Shaping a minibinder against a nuclease A inhibitor-like protein

A tryptophan, set in a loop beside acidic neighbours, is the most distinctive residue of this site on a bacterial nuclease A inhibitor-like protein. All structures and binding changes here are computed, not measured.

Target sequence: MNGIDQLKKSSEGLLWISEANYPFEIFTWDNTDILTSALVLKRAGYPPDTPIEVQTLDQFFAPATTEEDWHNEAEKAQVKQYQALEQTLSDCLTDIQVYRLGSTTIDIYIAGKTAEGTVAGLSTKVVET

Starting binder, 76 residues: GEVEVKVVREGGKLRVYVRADDASDDDIKRAVYYELLRKRDFRRAPPFTLEVIRVDGERYLVYKSANGELKRIKIN

This is the structural model for those sequences.
Amino acid sequence: MNGIDQLKKSSEGLLWISEANYPFEIFTWDNTDILTSALVLKRAGYPPDTPIEVQTLDQFFAPATTEEDWHNEAEKAQVKQYQALEQTLSDCLTDIQVYRLGSTTIDIYIAGKTAEGTVAGLSTKVVET
Amino acid sequence: GEVEVKVVREGGKLRVYVRADDASDDDIKRAVYYELLRKRDFRRAPPFTLEVIRVDGERYLVYKSANGELKRIKIN
Repeated sequence: MNGIDQLKKSSEGLLWISEANYPFEIFTWDNTDILTSALVLKRAGYPPDTPIEVQTLDQFFAPATTEEDWHNEAEKAQVKQYQALEQTLSDCLTDIQVYRLGSTTIDIYIAGKTAEGTVAGLSTKVVET
Repeated sequence: GEVEVKVVREGGKLRVYVRADDASDDDIKRAVYYELLRKRDFRRAPPFTLEVIRVDGERYLVYKSANGELKRIKIN
């Protein structure tokens, strides 16, 4: 099973939790350029002056991958699913950055480089009002 | 037991209001955790254990905010 297939399997059925919940989608970009905020904005179809924030993979996933002593069994299982997804991303991609595009309904791109040198990863959405 | 949590952004900071009647400490922690998760408070800093403490007969929730500052919030 290749890296993209592993990402699809690990992310299937998971939602990223915000004021509205969204699934993860796979993306792959043919790309010889360095992964940058400008590239992400261009490939996502945003104007270059769009607000964009960058965070690490660990920072993005920390809210979902931290088990608490009061979690019930279903909540613990969900934490394990997010931990596995984060691990799969780290196993399949290098130089991962999380890009947050726009405001209010924010497009999230968890982007890195494949072994073949292309840019790929997962996307989702976050609502912040 | 019923827990009501309201999170409001004021002056660039999140303010958290909690009211709880006959709710366990764990129910309070769960309600607050999910509301903070929804509102971005944990996104840039790892969450750590939420705690309910009691001082002078009043209940408080203690947690770490997004900028790393410890917060103490009265539970009404």

Each round mutates the working design, the best binder so far. Residues belong to the binder unless marked as the target's.

Round 1. Q: The mutations are Y33->F + P46->T, in helix 1 and a loop. The starting binder has no reliable placement, so its contacts are unknown. Does this variant enhance predicted binding? A: Yes, it does, and it becomes the working design. F33 rests against target W70, while T46 makes no lasting contact. Removing the hydroxyl may suit packing against tryptophan, but neither mutation can be credited alone.

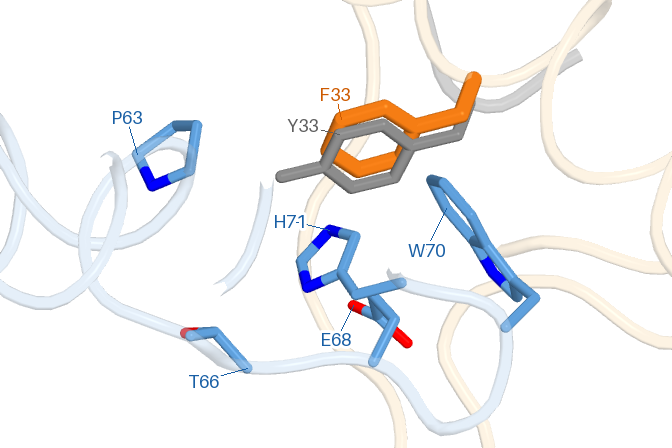
Y33->F near target P63, E68 and W70, with the old side chain gray, the new one orange and target residues blue. In every panel, a dashed line is a polar contact in that particular model; the text follows the consensus of the predictions, so the two can differ.

Round 2. Q: R30->V replaces a helix 1 arginine that lies against target W70, hydrogen-bonds to its backbone and forms a salt bridge with target E75. How would you characterise the outcome? A: Greatly impaired predicted binding. The variant finds no convincing placement, probably because valine has neither the reach nor the donor groups for those bonds.

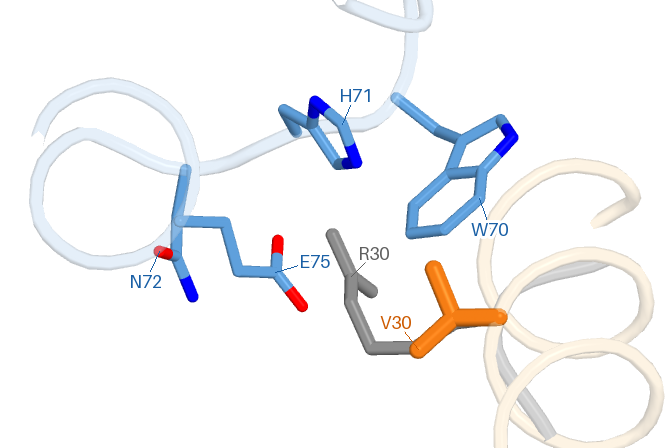
R30->V laid onto the earlier design's pose, near target W70 and E75.

Round 3. Q: R40->K alters a helix 2 residue that touches target W16, S18 and E128 and hydrogen-bonds to the backbone of target I17. How does it fare against the working design? A: It is predicted to fare worse. K40 keeps only the contact with target E128, although R44 gains a salt bridge to target E53. Lysine's small tip may be a poor substitute for arginine's flat bonding group.

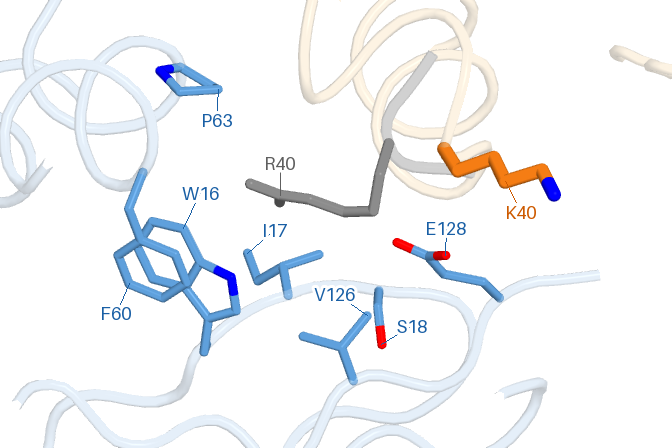
R40->K near target W16, I17, S18 and E128.

Round 4. Q: K29->A trims a helix 1 lysine that leans on target W70. Does it enhance binding? A: No, it reduces predicted binding. No dependable pose remains, suggesting that lysine's long chain helps enclose the tryptophan.

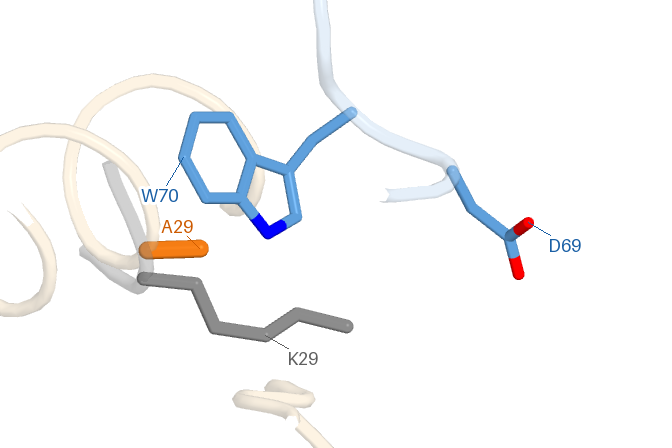
K29->A beside target D69 and W70.

Round 5. Q: D27->E + K39->Q changes a helix 1 residue with no lasting contact and a loop lysine salt-bridged to target E19. What is the binding outcome? A: Severely impaired binding is predicted, with no settled placement. Losing the salt bridge may contribute, but the two effects cannot be separated.

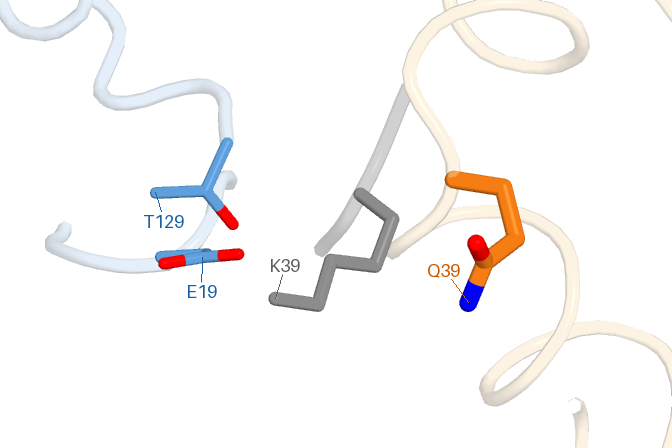
K39->Q near target E19 and T129.

Round 6. Q: K39->F puts an aromatic ring in place of that same partner of target E19. How does it fare? A: It fares better in the prediction and is carried forward. F39 lies against target T129, and the binder shifts. R38 trades a backbone-to-backbone hydrogen bond with target E19 for one with target T129, and takes over the salt bridge to target E19. L37 moves from target I17 to target P63, and Y34 stops packing against target E75. The gain may come from this whole rearrangement.

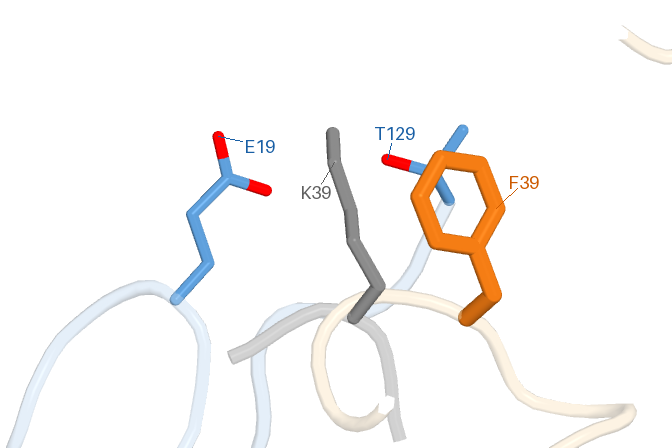
K39->F near target E19 and T129.

Round 7. Q: R40->K returns in the shifted pose, where R40 pairs with target E53, touches target E128 and sits near the like-charged target R100. Does it enhance binding? A: No, modelled binding falls. K40 only grazes target E128 and T129, and R30 loses its packing against target E75. Positive charge alone seems insufficient here.

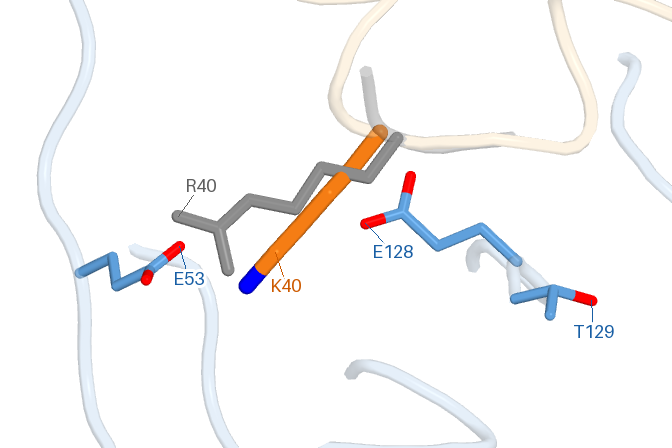
R40->K near target E53, E128 and T129.

Round 8. Q: R40->H exchanges the same arginine, beside target E53 and E128, for a small polar ring. How would you characterise the result? A: Essentially unchanged predicted binding, so R40 stays. H40 touches and hydrogen-bonds to target E128, while R44 loses both a salt bridge to target E53 and its closeness to target R100. A flat hydrogen-bonding group against target E128 may matter more than charge.

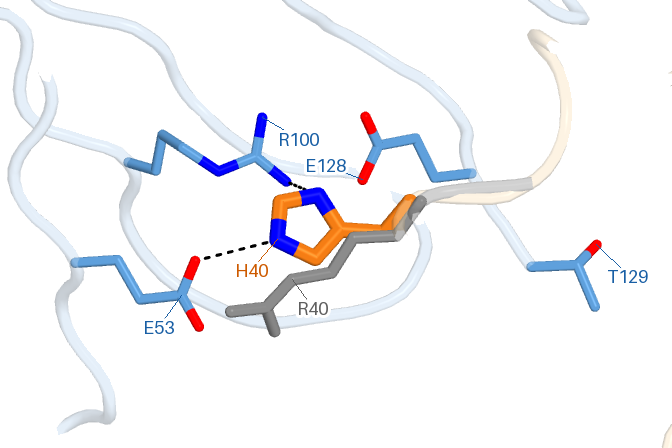
R40->H near target E53, R100 and E128.

Round 9. Q: R30->E reverses the charge of the residue bonded to target W70 and E75. How does it compare with the working design? A: It is predicted to fare worse. E30 touches both but loses the bonds, and probably repels target E75. The pose shifts: Y34 moves its hydrogen bond from target E75 to target H71, and K29 loses a salt bridge to target D69.

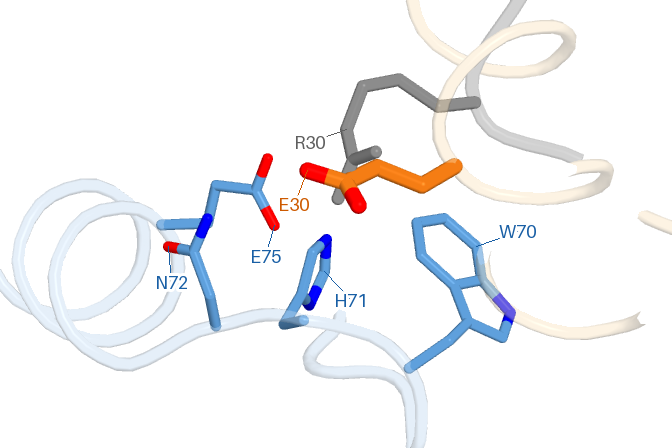
R30->E near target W70, H71 and E75.

Round 10. Q: P47->F replaces a loop proline resting on target T66. Does it enhance binding? A: No, it lowers computed binding. F47 finds no steady partner, and T46 loses the contacts it now has with target A62 and P63, though R9 gains a hydrogen bond to the backbone of target T129. Proline may hold this loop in shape.

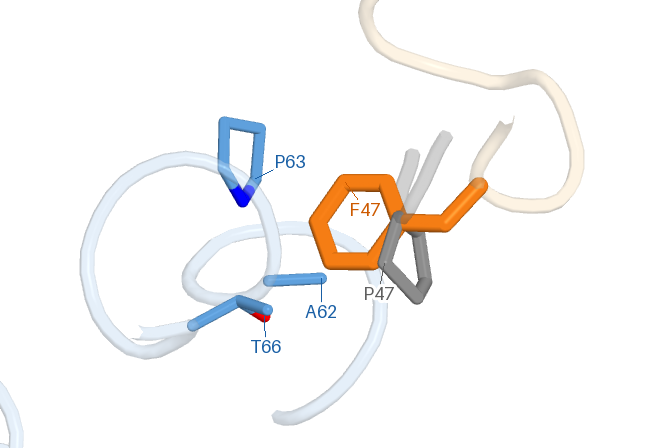
P47->F near target A62, P63 and T66.

Round 11. Q: Y34->A + E51->H removes a helix 1 tyrosine that touches target W70 and hydrogen-bonds to target E75, and a strand 3 glutamate near target D69. What is the outcome? A: Heavily impaired predicted binding, without a credible pose. Loss of the ring beside the tryptophan is a plausible cause, but neither mutation is tested alone.

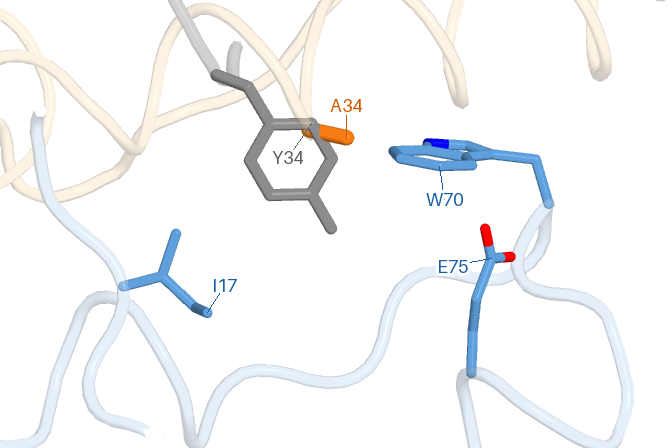
Y34->A near target I17, W70 and E75.

Round 12. Q: R30->K keeps the positive charge of the arginine that engages target E75 and the backbone of target W70. How does it fare? A: Far worse, by prediction. K30 retains the salt bridge and touches target W70, but the backbone hydrogen bond disappears, as does the bond from Y34 to target E75. Arginine's branched tip can probably serve two partners where lysine's cannot.

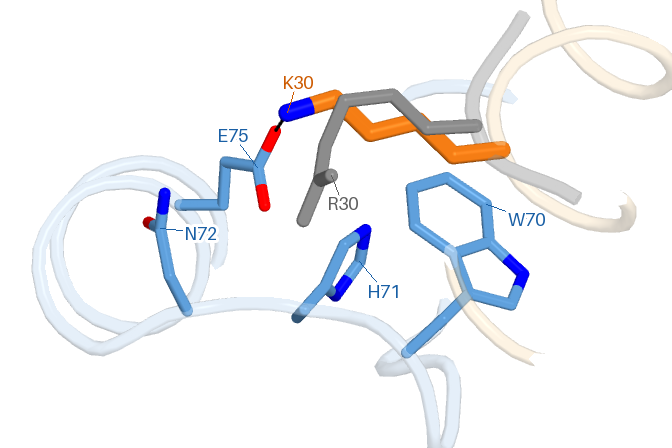
R30->K near target W70 and E75.

Round 13. Q: R30->D puts a short acid where arginine bridges target W70 and E75. Does it enhance binding? A: No, predicted binding drops sharply, and no trustworthy placement emerges. Aspartate likely combines charge repulsion with too little reach for the packing that glutamate keeps.

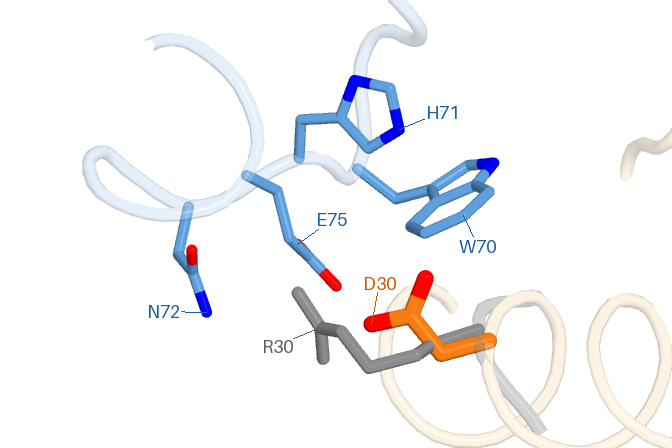
R30->D laid onto the earlier design's pose, near target W70 and E75.

Round 14. Q: F39->Q swaps the loop ring lying on target T129 for an amide. How would you characterise the outcome? A: Strongly impaired binding in the model, with no clear pose. The likely reason is that glutamine offers neither phenylalanine's broad surface nor the original lysine's charge.

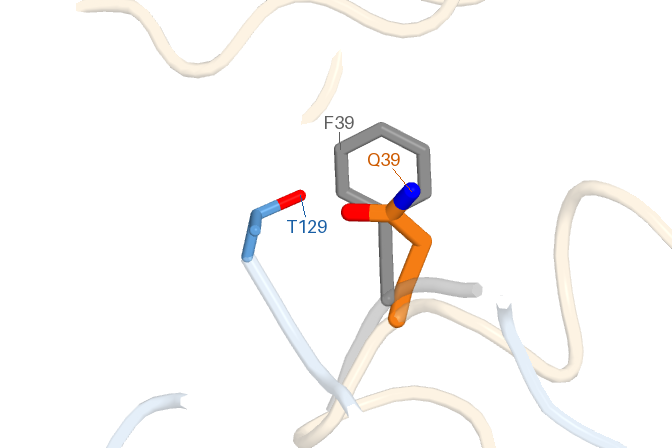
F39->Q beside target T129.

Round 15. Q: R43->M + P47->R replaces a helix 2 arginine, bonded to target E128 and the backbone of target I17, and the proline on target T66. How does the pair fare? A: It is predicted to fare much worse. The binder has no reliable position, which could reflect lost polar bonds, a reshaped loop or both.

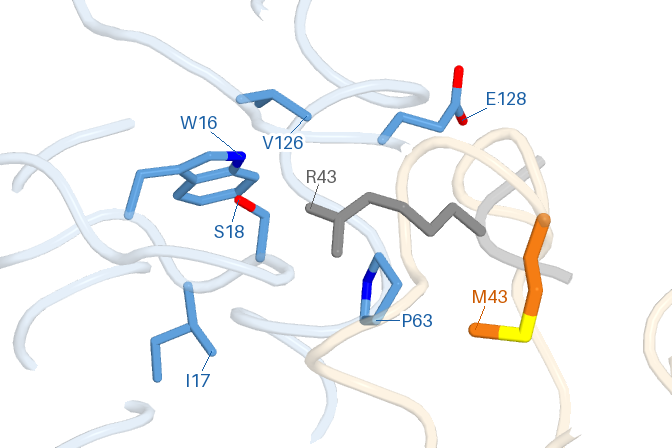
R43->M near target I17 and E128.

Round 16. Q: F39->T substitutes a small polar side chain for the ring against target T129. Does it enhance binding? A: No, it greatly reduces expected binding. The placement becomes uncertain, perhaps because threonine is too small to supply the ring's packing.

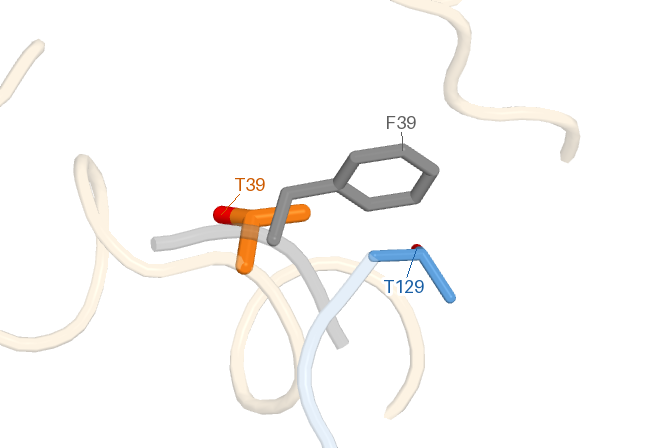
F39->T beside target T129.

Round 17. Q: T46->Y enlarges a loop residue touching target A62 and P63. What is the binding outcome? A: Greatly improved predicted binding, and the mutation is kept. Y46 preserves both contacts and adds a hydrogen bond to target E68, probably because its ring packs while its hydroxyl reaches further. R43 gains a salt bridge to target E53 and meets target R100 as R40 leaves both, and Y34 loses its bond to target E75.

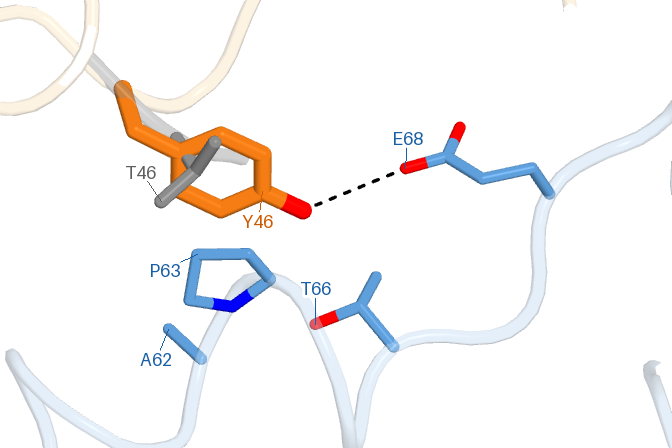
T46->Y near target A62, P63 and E68.

The best design overall carries Y33->F + K39->F + P46->Y. It has a confidently modelled interface and is predicted to bind far better than the start.

Final sequence: GEVEVKVVREGGKLRVYVRADDASDDDIKRAVFYELLRFRDFRRAYPFTLEVIRVDGERYLVYKSANGELKRIKIN

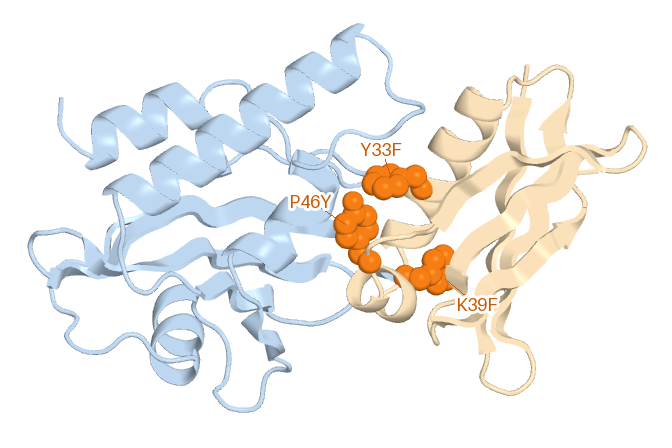
The final complex, with the target pale blue, the binder pale orange and side chains that differ from the start as orange spheres.

The predictions favor a binder whose helix 1 surrounds target W70, using D26, K29, R30, F33 and Y34. Position 30 calls for arginine, which bonds to both that tryptophan's backbone and target E75. Lysine suits position 29, next to target D69, and aromatic rings appear to suit 33 and 34, though neither is tested alone.

Further along, L37 meets target P63, and R38 holds target E19 and T129. The predictions prefer phenylalanine at 39, arginine or histidine at 40, tyrosine at 46 and proline at 47, while R43 and R44 supply positive charge to the acidic patch of target E53 and E128. They argue against trimming 29, placing glutamine or threonine at 39, putting valine or an acid at 30, and treating lysine as a stand-in for arginine at 30 or 40.